Designing a minibinder against a Petrimonas mucosa peptidase domain

The surface this binder covers runs from a helix near the target's N-terminus, across neighbouring strands, to a group of mostly polar loops. The target is the Peptidase S24/S26A/S26B/S26C domain-containing protein from Petrimonas mucosa.

Target sequence: MLNNAQLLDLVRNELSEGGSVKIKARGNSMRPLIQGNRDELVLCKPNEDSFKKGSIVLARLQEEHMVAHRIAVTDGNTLVLRGDGNIAARETVKPKDVVAEVIAVVRGRKMIRKGSLCWNKYRYLWPSNPLLRRVLLKLFAGKQD

Starting binder: NADDDAALPFSLEQLRAMLRNIEEGGYRHLFGGGDDDDDDDDDDDDDDDDGEMVLEMTERSFMRMLSRIIARRERRLAQ

Predicted starting complex, target first:
């Protein structure tokens, strides 16, 4: 039986060889763009652009603890991650802790690719202000799924 | 040579055995046997709390990835 560390090693190997990996999202912290328990994410090896504000990255917080969140702030030495559905929670990681970048969301037969209109709406326009974000999350949770 | 291949935690034979075992149904009960729950009730339970998004490999995605890894290793050995 594979454990999570061994599975991660296989993923990292595939990414390092230039491949992509499709993997299911669990949890709702990247709503509304990513619908947890429904969507799959396409992962690729990070490049220089992957570490810019707005990129969605898979990062290691601890040995077997990983999250997939958006880079909210960076000073070049550290990355502050925040889920799009999160108000207060943040994670601080270093670039070396980033395992992959998320470049697409697969939802049934549809794909939301990095660079598309829908993707860029959340990359550039999703508010950082806690009160405004809370209002928008409430609006979307009940009415626009 | 084998130096890059030795960086993998698994030999080519181990990778092939994993793929055969999945294809014969040996791992299906471990990966959830097809569809995972598409339960939208999680949204209602977690609306007020900050959380984490984690990633879960499906059997289909694992087989696809494993097949690619195996094919790449085989191409290198053929060179």
């Amino acid at each position: 039986m594979l454990n999570n560390a061994q599975l991660l090693d296989l993923v990292r190997n595939e990414l390092s060889e230039g491949g992509s990996v499709k993997i299911k999202a669990r949890g709702n912290s990247m709503r509304p763009l990513i619908q947890g328990n429904r969507d799959e994410l396409v992962l690729c090896k990070p490049n220089e652009d992957s570490f810019k504000k707005g990129s969605i990255v898979l990062a290691r917080l601890q040995e077997e603890h990983m999250v997939a969140h958006r880079i909210a702030v960076t000073d070049g030495n550290t990355l502050v991650l925040r889920g799009d559905g999160n108000i207060a929670a943040r994670e601080t990681v270093k670039p070396k802790d980033v395992v992959a970048e998320v470049i697409a969301v697969v939802r049934g037969r549809k794909m939301i690719r990095k660079g598309s209109l829908c993707w860029n709406k959340y990359r550039y326009l999703w508010p950082s202000n806690p009160l405004l974000r809370r209002v928008l999350l409430k609006l979307f949770a009940g009415k626009q799924d | 040579n084998a130096d890059d291949d030795a960086a993998l935690p698994f030999s080519l034979e181990q990778l092939r055995a994993m793929l055969r075992n999945i294809e014969e149904g040996g791992y299906r009960h471990l990966f959830g046997g097809g569809d995972d729950d598409d339960d939208d009730d999680d949204d209602d339970d977690d609306d007020d709390d900050d959380g984490e998004m984690v990633l879960e490999m499906t059997e289909r995605s694992f087989m696809r990835m494993l097949s690619r890894i195996i094919a790449r290793r085989e191409r290198r050995l053929a060179q």

The 79-residue binder has three helices and a long, aspartate-rich loop before the third. Every structure and every shift in binding described here is a computational prediction that no measurement has confirmed. Each candidate makes three changes to the binder and is compared with the best design so far.

1. What do M18L in the first helix and E52T and T58I in the long loop do? Result: the candidate is expected to be a much weaker binder. In the starting design, Met18 touches target Leu2, Glu52 hydrogen-bonds to target His65, and Thr58 rests on target Lys24. The candidate cannot be placed reliably on the target, so the damage cannot be traced to any one change.

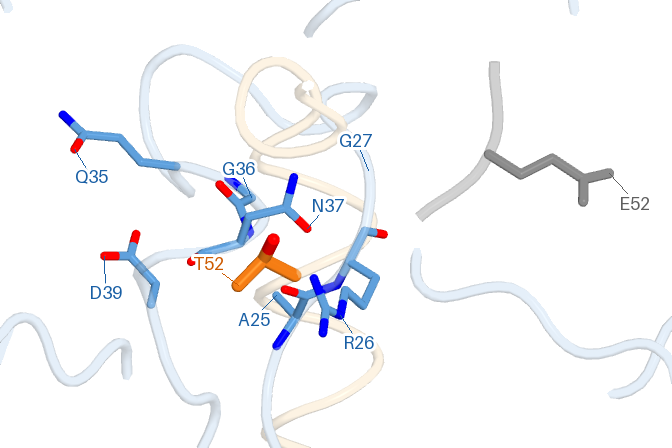
E52T, overlaid on the earlier pose near target Arg26, Gly27 and Asn37, with the old side chain gray, the new one orange and target residues blue. The close-ups each come from a single predicted structure, whose polar contacts are dashed; only those that persist from model to model count as bonds in the text.

2. How do the loop changes D48A, M53G and E56S fare? Result: this is expected to be a stronger binder, and it becomes the best design so far. The pose shifts. Met53 lay against target Ala25, Met30, Ile34 and Ala68, whereas Gly53 pairs its backbone with target Met66. Ser56 gives up the glutamate's salt bridge to target Arg26 but keeps the backbone bond to target Lys24 and now packs against it. Position 48 has no lasting contact either way. The rearranged loop may simply fit better, though no single change can take the credit.

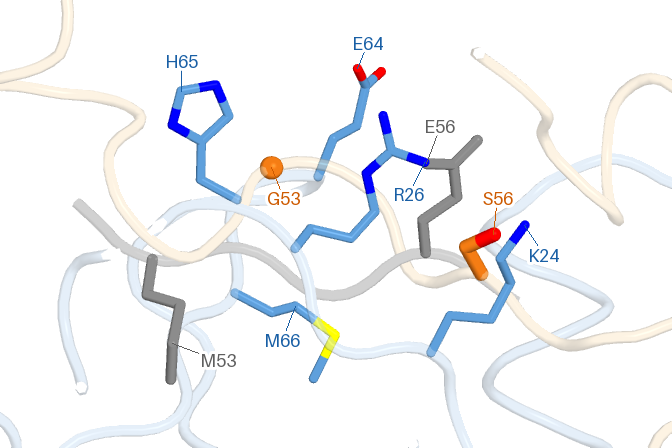
M53G and E56S near target Lys24, Arg26 and Met66, with the old binder overlaid on the new pose.

3. What about D50A and G51N in the loop, with E59P in the third helix? Result: predicted binding is about the same. Ala50 loses a backbone hydrogen bond to target Ser29, position 51 still only grazes the target, and position 59 makes no steady contact. The lost bond appears dispensable.

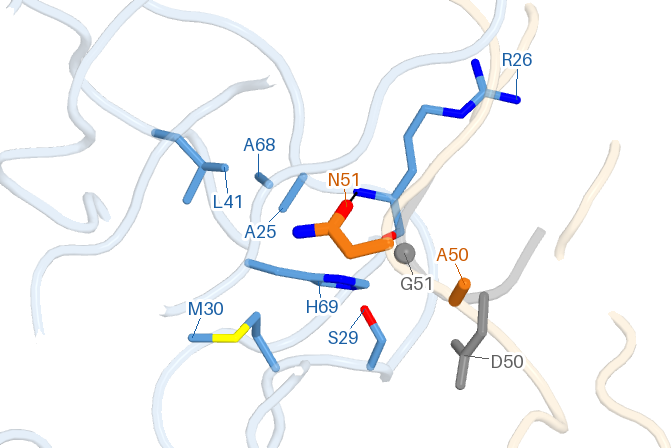
G51N and D50A near target Arg26, Ser29 and His69.

4. What happens with F10L near the N-terminus and F62I and I69L in the third helix? Result: a much weaker binder is expected. All three original residues touch target Leu10, with Phe10 also reaching target Gln6 and Phe62 reaching target Leu2 and Leu7. No dependable binding pose emerges. Reshaping so much of one hydrophobic cluster at once may be the cause.

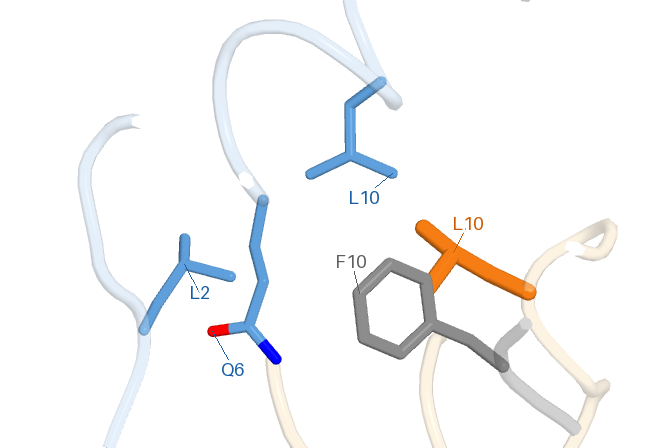
F10L, overlaid on the earlier pose beside target Leu2, Gln6 and Leu10.

5. How does the design respond to H29Q and F31M in the second helix, plus E52G in the loop? Result: the candidate is expected to bind more strongly and takes over as the best design so far. Gln29 loses the histidine's hydrogen bond to the backbone of target Leu2, but binder Leu30 now pairs with that backbone. Phe31 made a backbone bond to target Lys24, while Met31 packs against target Leu2 and Leu7, where a flexible, nonpolar side chain plausibly suits the leucines. Position 52 has little contact before or after.

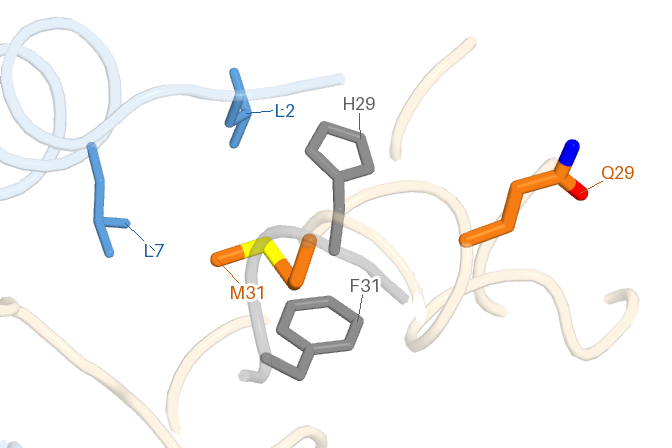
F31M and H29Q near target Leu2 and Leu7, with the old binder overlaid on the new pose.

6. What follows from D49Y and L55V in the loop and F62T in the third helix? Result: expected strength hardly moves. Tyr49 exchanges backbone bonds with target Asn28 and Ser29 for packing on target Arg31. Val55 keeps target Ile23 but loses Leu7 and Leu8, and Thr62 only brushes the leucines that Phe62 covered. The pose shifts, and new contacts, such as binder Arg28 with target Met1, may compensate.

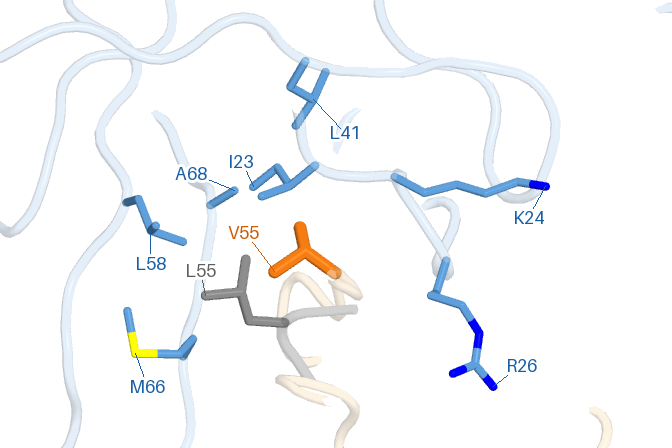
L55V near target Ile23, Leu58 and Met66, with the old binder overlaid on the new pose.

7. Where do L30K in the second helix, V54I in the loop and I69L in the third helix lead? Result: this one is expected to be a weaker binder. Lys30 loses both the packing and the backbone pairing with target Leu2, and binder Met31 comes off target Leu2 and Leu7. Ile54 moves from target Arg26 to Asn4, while Leu69 keeps target Leu10 and adds Asn13 and Glu14. Putting a charge beside the target's hydrophobic N-terminus seems the likeliest cost.

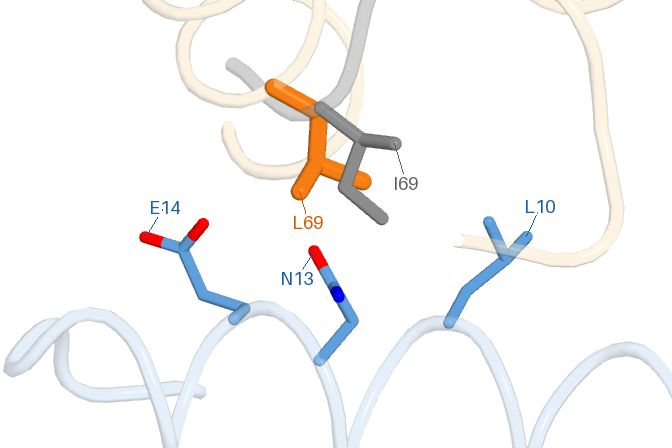
I69L beside target Leu10, Asn13 and Glu14.

8. What is the effect of D47A, G51N and L55F, all in the loop? Result: the prediction is for similar binding. Ala47 gives up the aspartate's hydrogen bonds to the backbone of target Ile87, Ala88 and Ala89. Asn51 gains one to the backbone of target Ala68, and the larger Phe55 reaches target Val11, Leu58 and Met66 while keeping Leu7 and Ile23. Gains and losses may cancel.

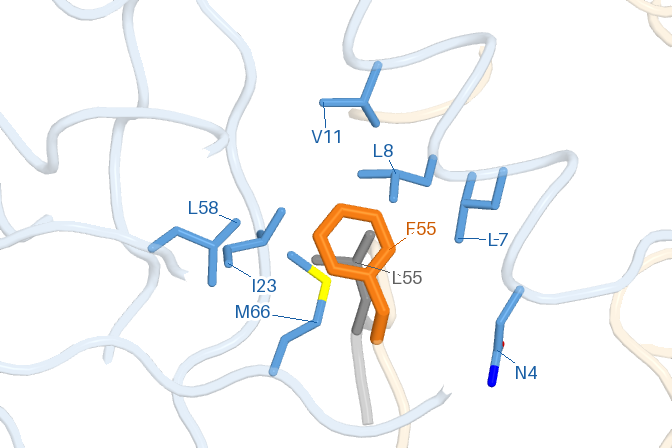
L55F among target Leu7, Val11, Ile23, Leu58 and Met66.

9. How about L55Y and S56D in the loop, with R72S in the third helix? Result: weaker binding is expected. Tyr55 extends to target Leu58 and Met66, and Asp56 adds a salt bridge to target Arg26. However, Ser72 hydrogen-bonds to target Glu17 in place of the arginine's salt bridge to Glu14 and bond to Asn13, and binder Asp47 loses part of its hold. The missing charge pair could be responsible, as could a polar hydroxyl among nonpolar residues.

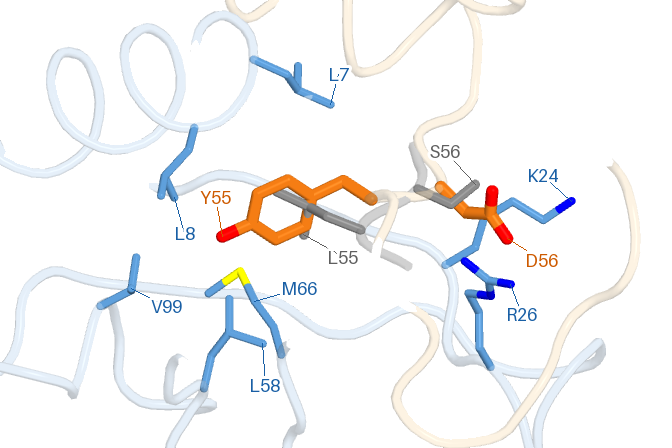
L55Y and S56D near target Leu7, Lys24, Arg26 and Met66.

10. What comes of D49T and G52E in the loop and R76K near the C-terminus? Result: no real change in binding is predicted. Thr49 drops the backbone bonds to target Asn28 and Ser29, the restored Glu52 only skims target Arg26 and His65, and position 76 still lacks a lasting contact. Gly52 thus seems unnecessary for the gain in candidate 5.

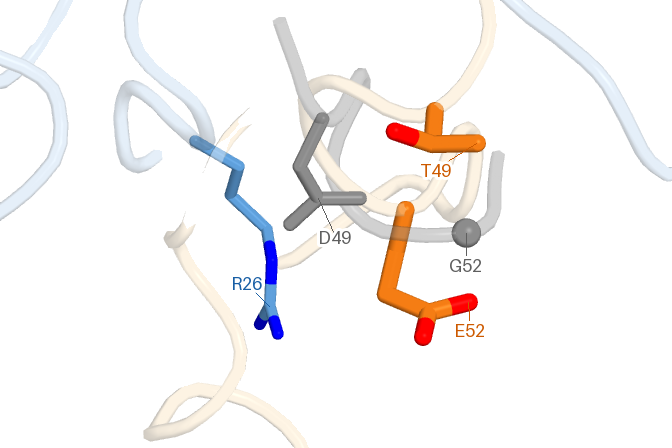
D49T and G52E near target Arg26, with the old binder overlaid on the new pose.

11. How do D46I and M57L in the loop combine with R68A in the third helix? Result: the candidate is expected to bind about as well. Two salt bridges disappear, from Asp46 to target Arg134 and from Arg68 to target Glu14. Ile46 packs on target Ile87 and Leu137, while Leu57 keeps target Ile23 and swaps Val21 for Leu7. Binder Arg72 still pairs with target Glu14, which may soften the loss.

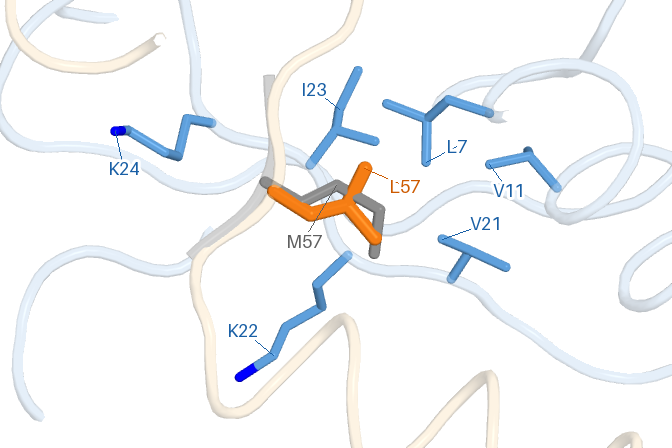
M57L near target Leu7, Val21 and Ile23.

12. What do P9N near the N-terminus and A48Y and T58H in the long loop bring? Result: expected binding stays level. Asn9 loses the proline's contact with target Asp9. Tyr48 keeps the alanine's contacts and adds a hydrogen bond to target Arg31, and His58 touches target Glu40 as well as Lys24. These polar surroundings appear to accept larger side chains without rewarding them.

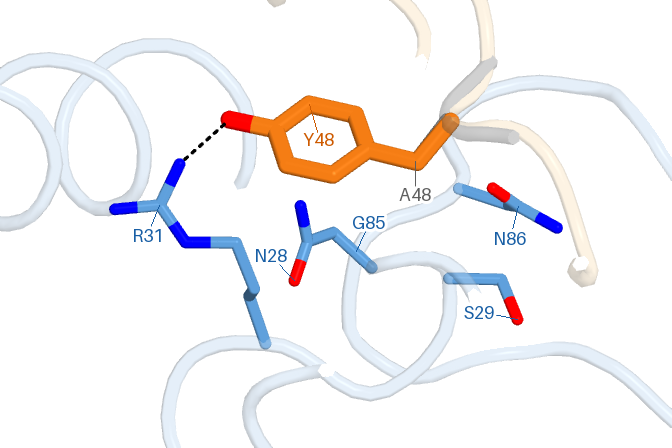
A48Y beside target Asn28, Ser29, Arg31 and Asn86.

13. What happens when L8I near the N-terminus joins V54W and M57F in the long loop? Result: binding is predicted to be much the same. Trp54 leaves target Arg26 and spreads over a broad area including target Asn4, Leu7, Leu8 and Met66, and Phe57 adds target Val11. Meanwhile, Ile8 retains only target Asn13, and binder Met31 loses target Leu2. The added packing may merely offset those losses.

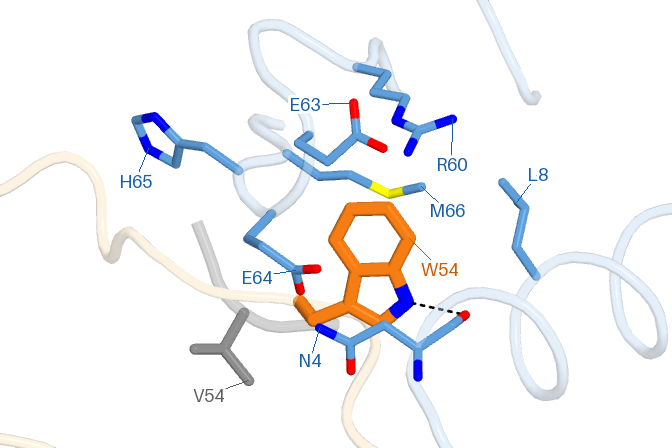
V54W among target Asn4, Leu8, Arg60, His65 and Met66.

14. How do L15Y, L30Y and M65F, one in each helix, turn out? Result: the candidate is expected to be a far weaker binder, and it has no reliable pose. Leu15 had only a glancing contact with target Leu10, but Leu30 held target Leu2, and Met65 nestled among target Leu10, Val11, Glu14 and Val21. Three bulky rings may crowd the interface or disturb the binder's own fold.

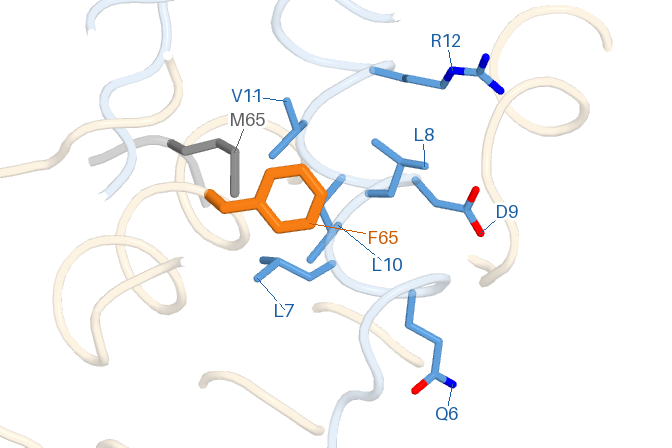
M65F, overlaid on the earlier pose near target Leu7, Leu10 and Val11.

15. What if the loop takes A48D, G51N and G53M? Result: the expected strength is essentially unchanged, even though two changes from candidate 2 are undone. Asp48 bonds to the backbone of target Ile87 and Ala88, partly taking over from binder Asp47. Met53 keeps the backbone pairing with target Met66 and touches Arg26, while Asn51 finds no steady partner. That pairing evidently does not require glycine.

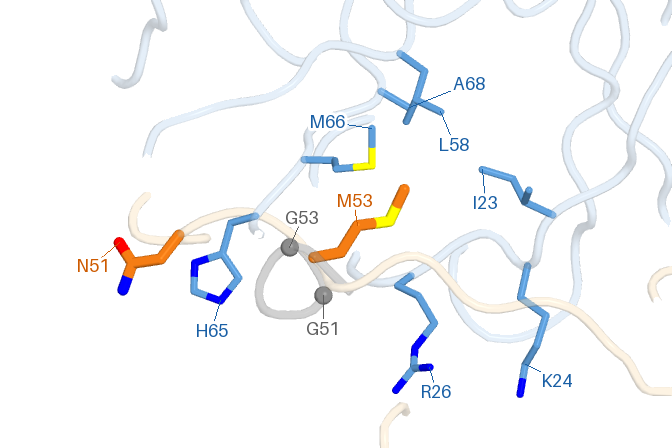
G53M and G51N near target Arg26, His65 and Met66.

16. Where do the loop changes G32V, D50L and V54Q leave things? Result: a binder of similar strength is expected. Val32 adds backbone pairing and packing with target Leu2, which Gly32 lacked. Leu50 replaces a hydrogen bond to target His65 with a backbone bond to His69, and Gln54 moves from target Arg26 to Asn4. Binder Asp47 loses some bonds, perhaps cancelling any benefit.

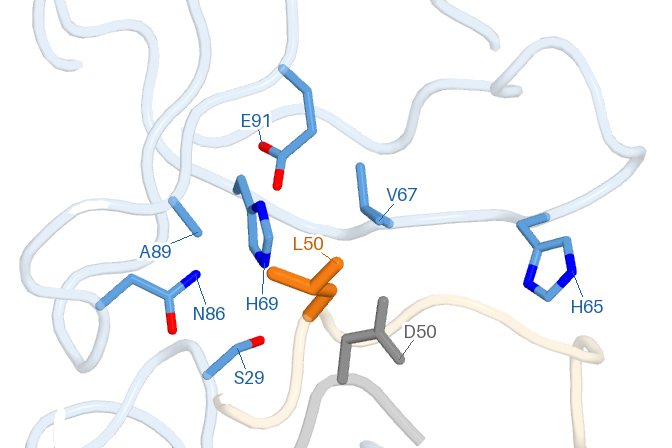
D50L near target His65, Val67 and His69.

17. What about L15N in the first helix, with D49E and D50E in the loop? Result: predicted binding neither rises nor falls appreciably. Asn15 loses a faint contact with target Leu10. The longer glutamates keep their charge but forfeit the bonds to target Asn28, Ser29 and His65, again suggesting that those bonds contribute little.

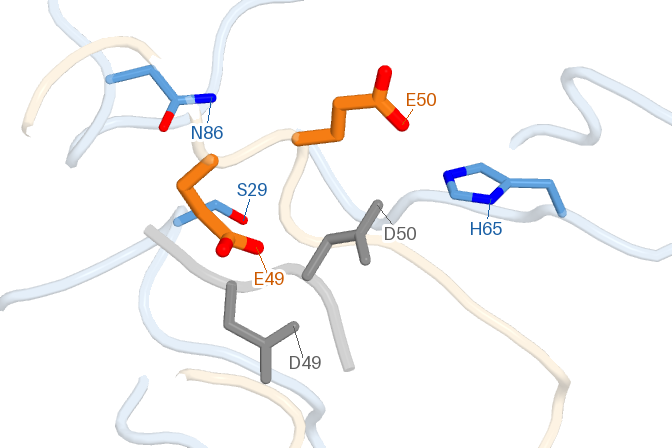
D50E and D49E near target Ser29, His65 and Asn86, with the old binder overlaid on the new pose.

18. How does the design handle D49Y and L55G in the loop, with R72H in the third helix? Result: it is expected to become a weaker binder. The pose shifts, and Tyr49 only grazes target His65. Gly55 pairs with the backbone of target Lys24 but has no side chain to cover target Leu7, Leu8 and Ile23. His72 keeps target Glu17 while losing Glu14 and Asn13. Since candidate 6 tolerates D49Y, the other two changes are likelier causes.

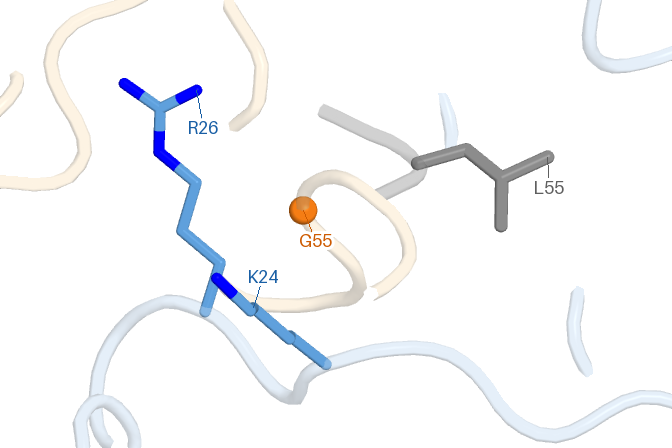
L55G near target Lys24 and Arg26, with the old binder overlaid on the new pose.

19. What do A48D, G53M and V54I do together in the loop? Result: the candidate is expected to roughly match the best design so far. Asp48 bonds to the backbone of target Ile87, Ala88 and Ala89 as binder Asp47 lets go of the first two. Met53 stays paired with target Met66, and Ile54 turns to target Asn4. Neighbouring aspartates seem able to substitute for each other here.

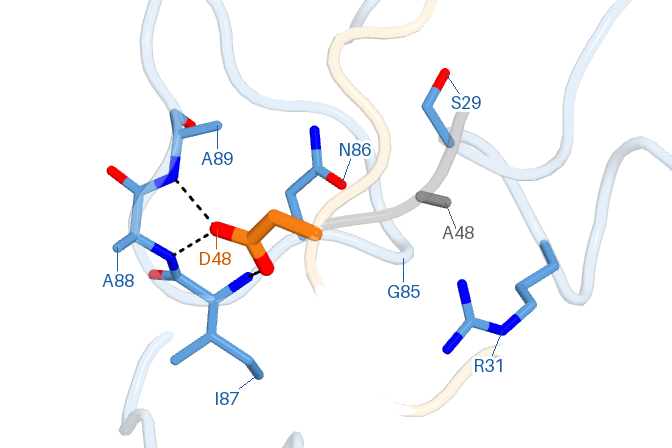
A48D beside target Asn86, Ile87, Ala88 and Ala89.

The best design overall is candidate 5, which carries D48A, M53G and E56S along with H29Q, F31M and E52G. It is expected to be a much stronger binder than the starting design, and its interface is modelled with confidence.

Final binder: NADDDAALPFSLEQLRAMLRNIEEGGYRQLMGGGDDDDDDDDDDDDDADDGGGVLSMTERSFMRMLSRIIARRERRLAQ

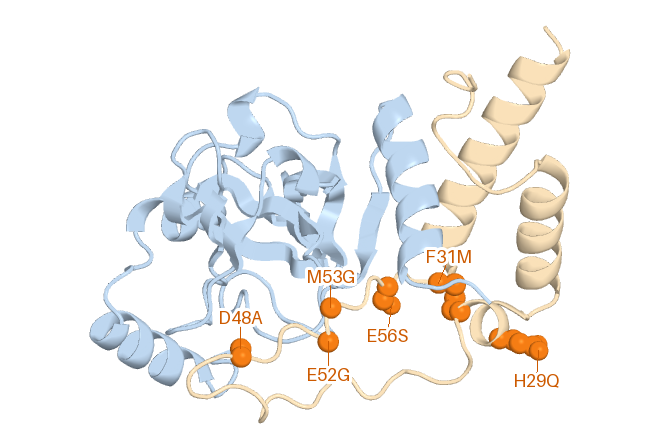
The final complex, with the target pale blue, the binder pale orange and the side chains that differ from the start as orange spheres.

So what does this target want? The predictions favor nonpolar cover for target Leu2, Leu7, Leu10, Val11, Val21 and Ile23, supplied by binder Phe10, Leu30, Met31, Leu55, Met57, Phe62, Met65 and Ile69. Position 55 accepts valine or phenylalanine, and position 57 leucine or phenylalanine. Beside this patch, the predictions favor Arg72 facing target Glu14, and backbone pairing from binder positions 30, 53 and 56 to target Leu2, Met66 and Lys24. Ser56 is worth keeping, though its effect is never isolated. Binder positions 46 to 54 are forgiving, and extra contacts there bring no clear predicted gain.

The predictions argue against lysine or tyrosine at binder position 30, glycine or tyrosine at 55, losing Arg72, and reshaping several residues around target Leu10 at once. The combination of M18L, E52T and T58I is also best avoided. Because the changes come in groups, each warning is firmer for the group than for any single residue.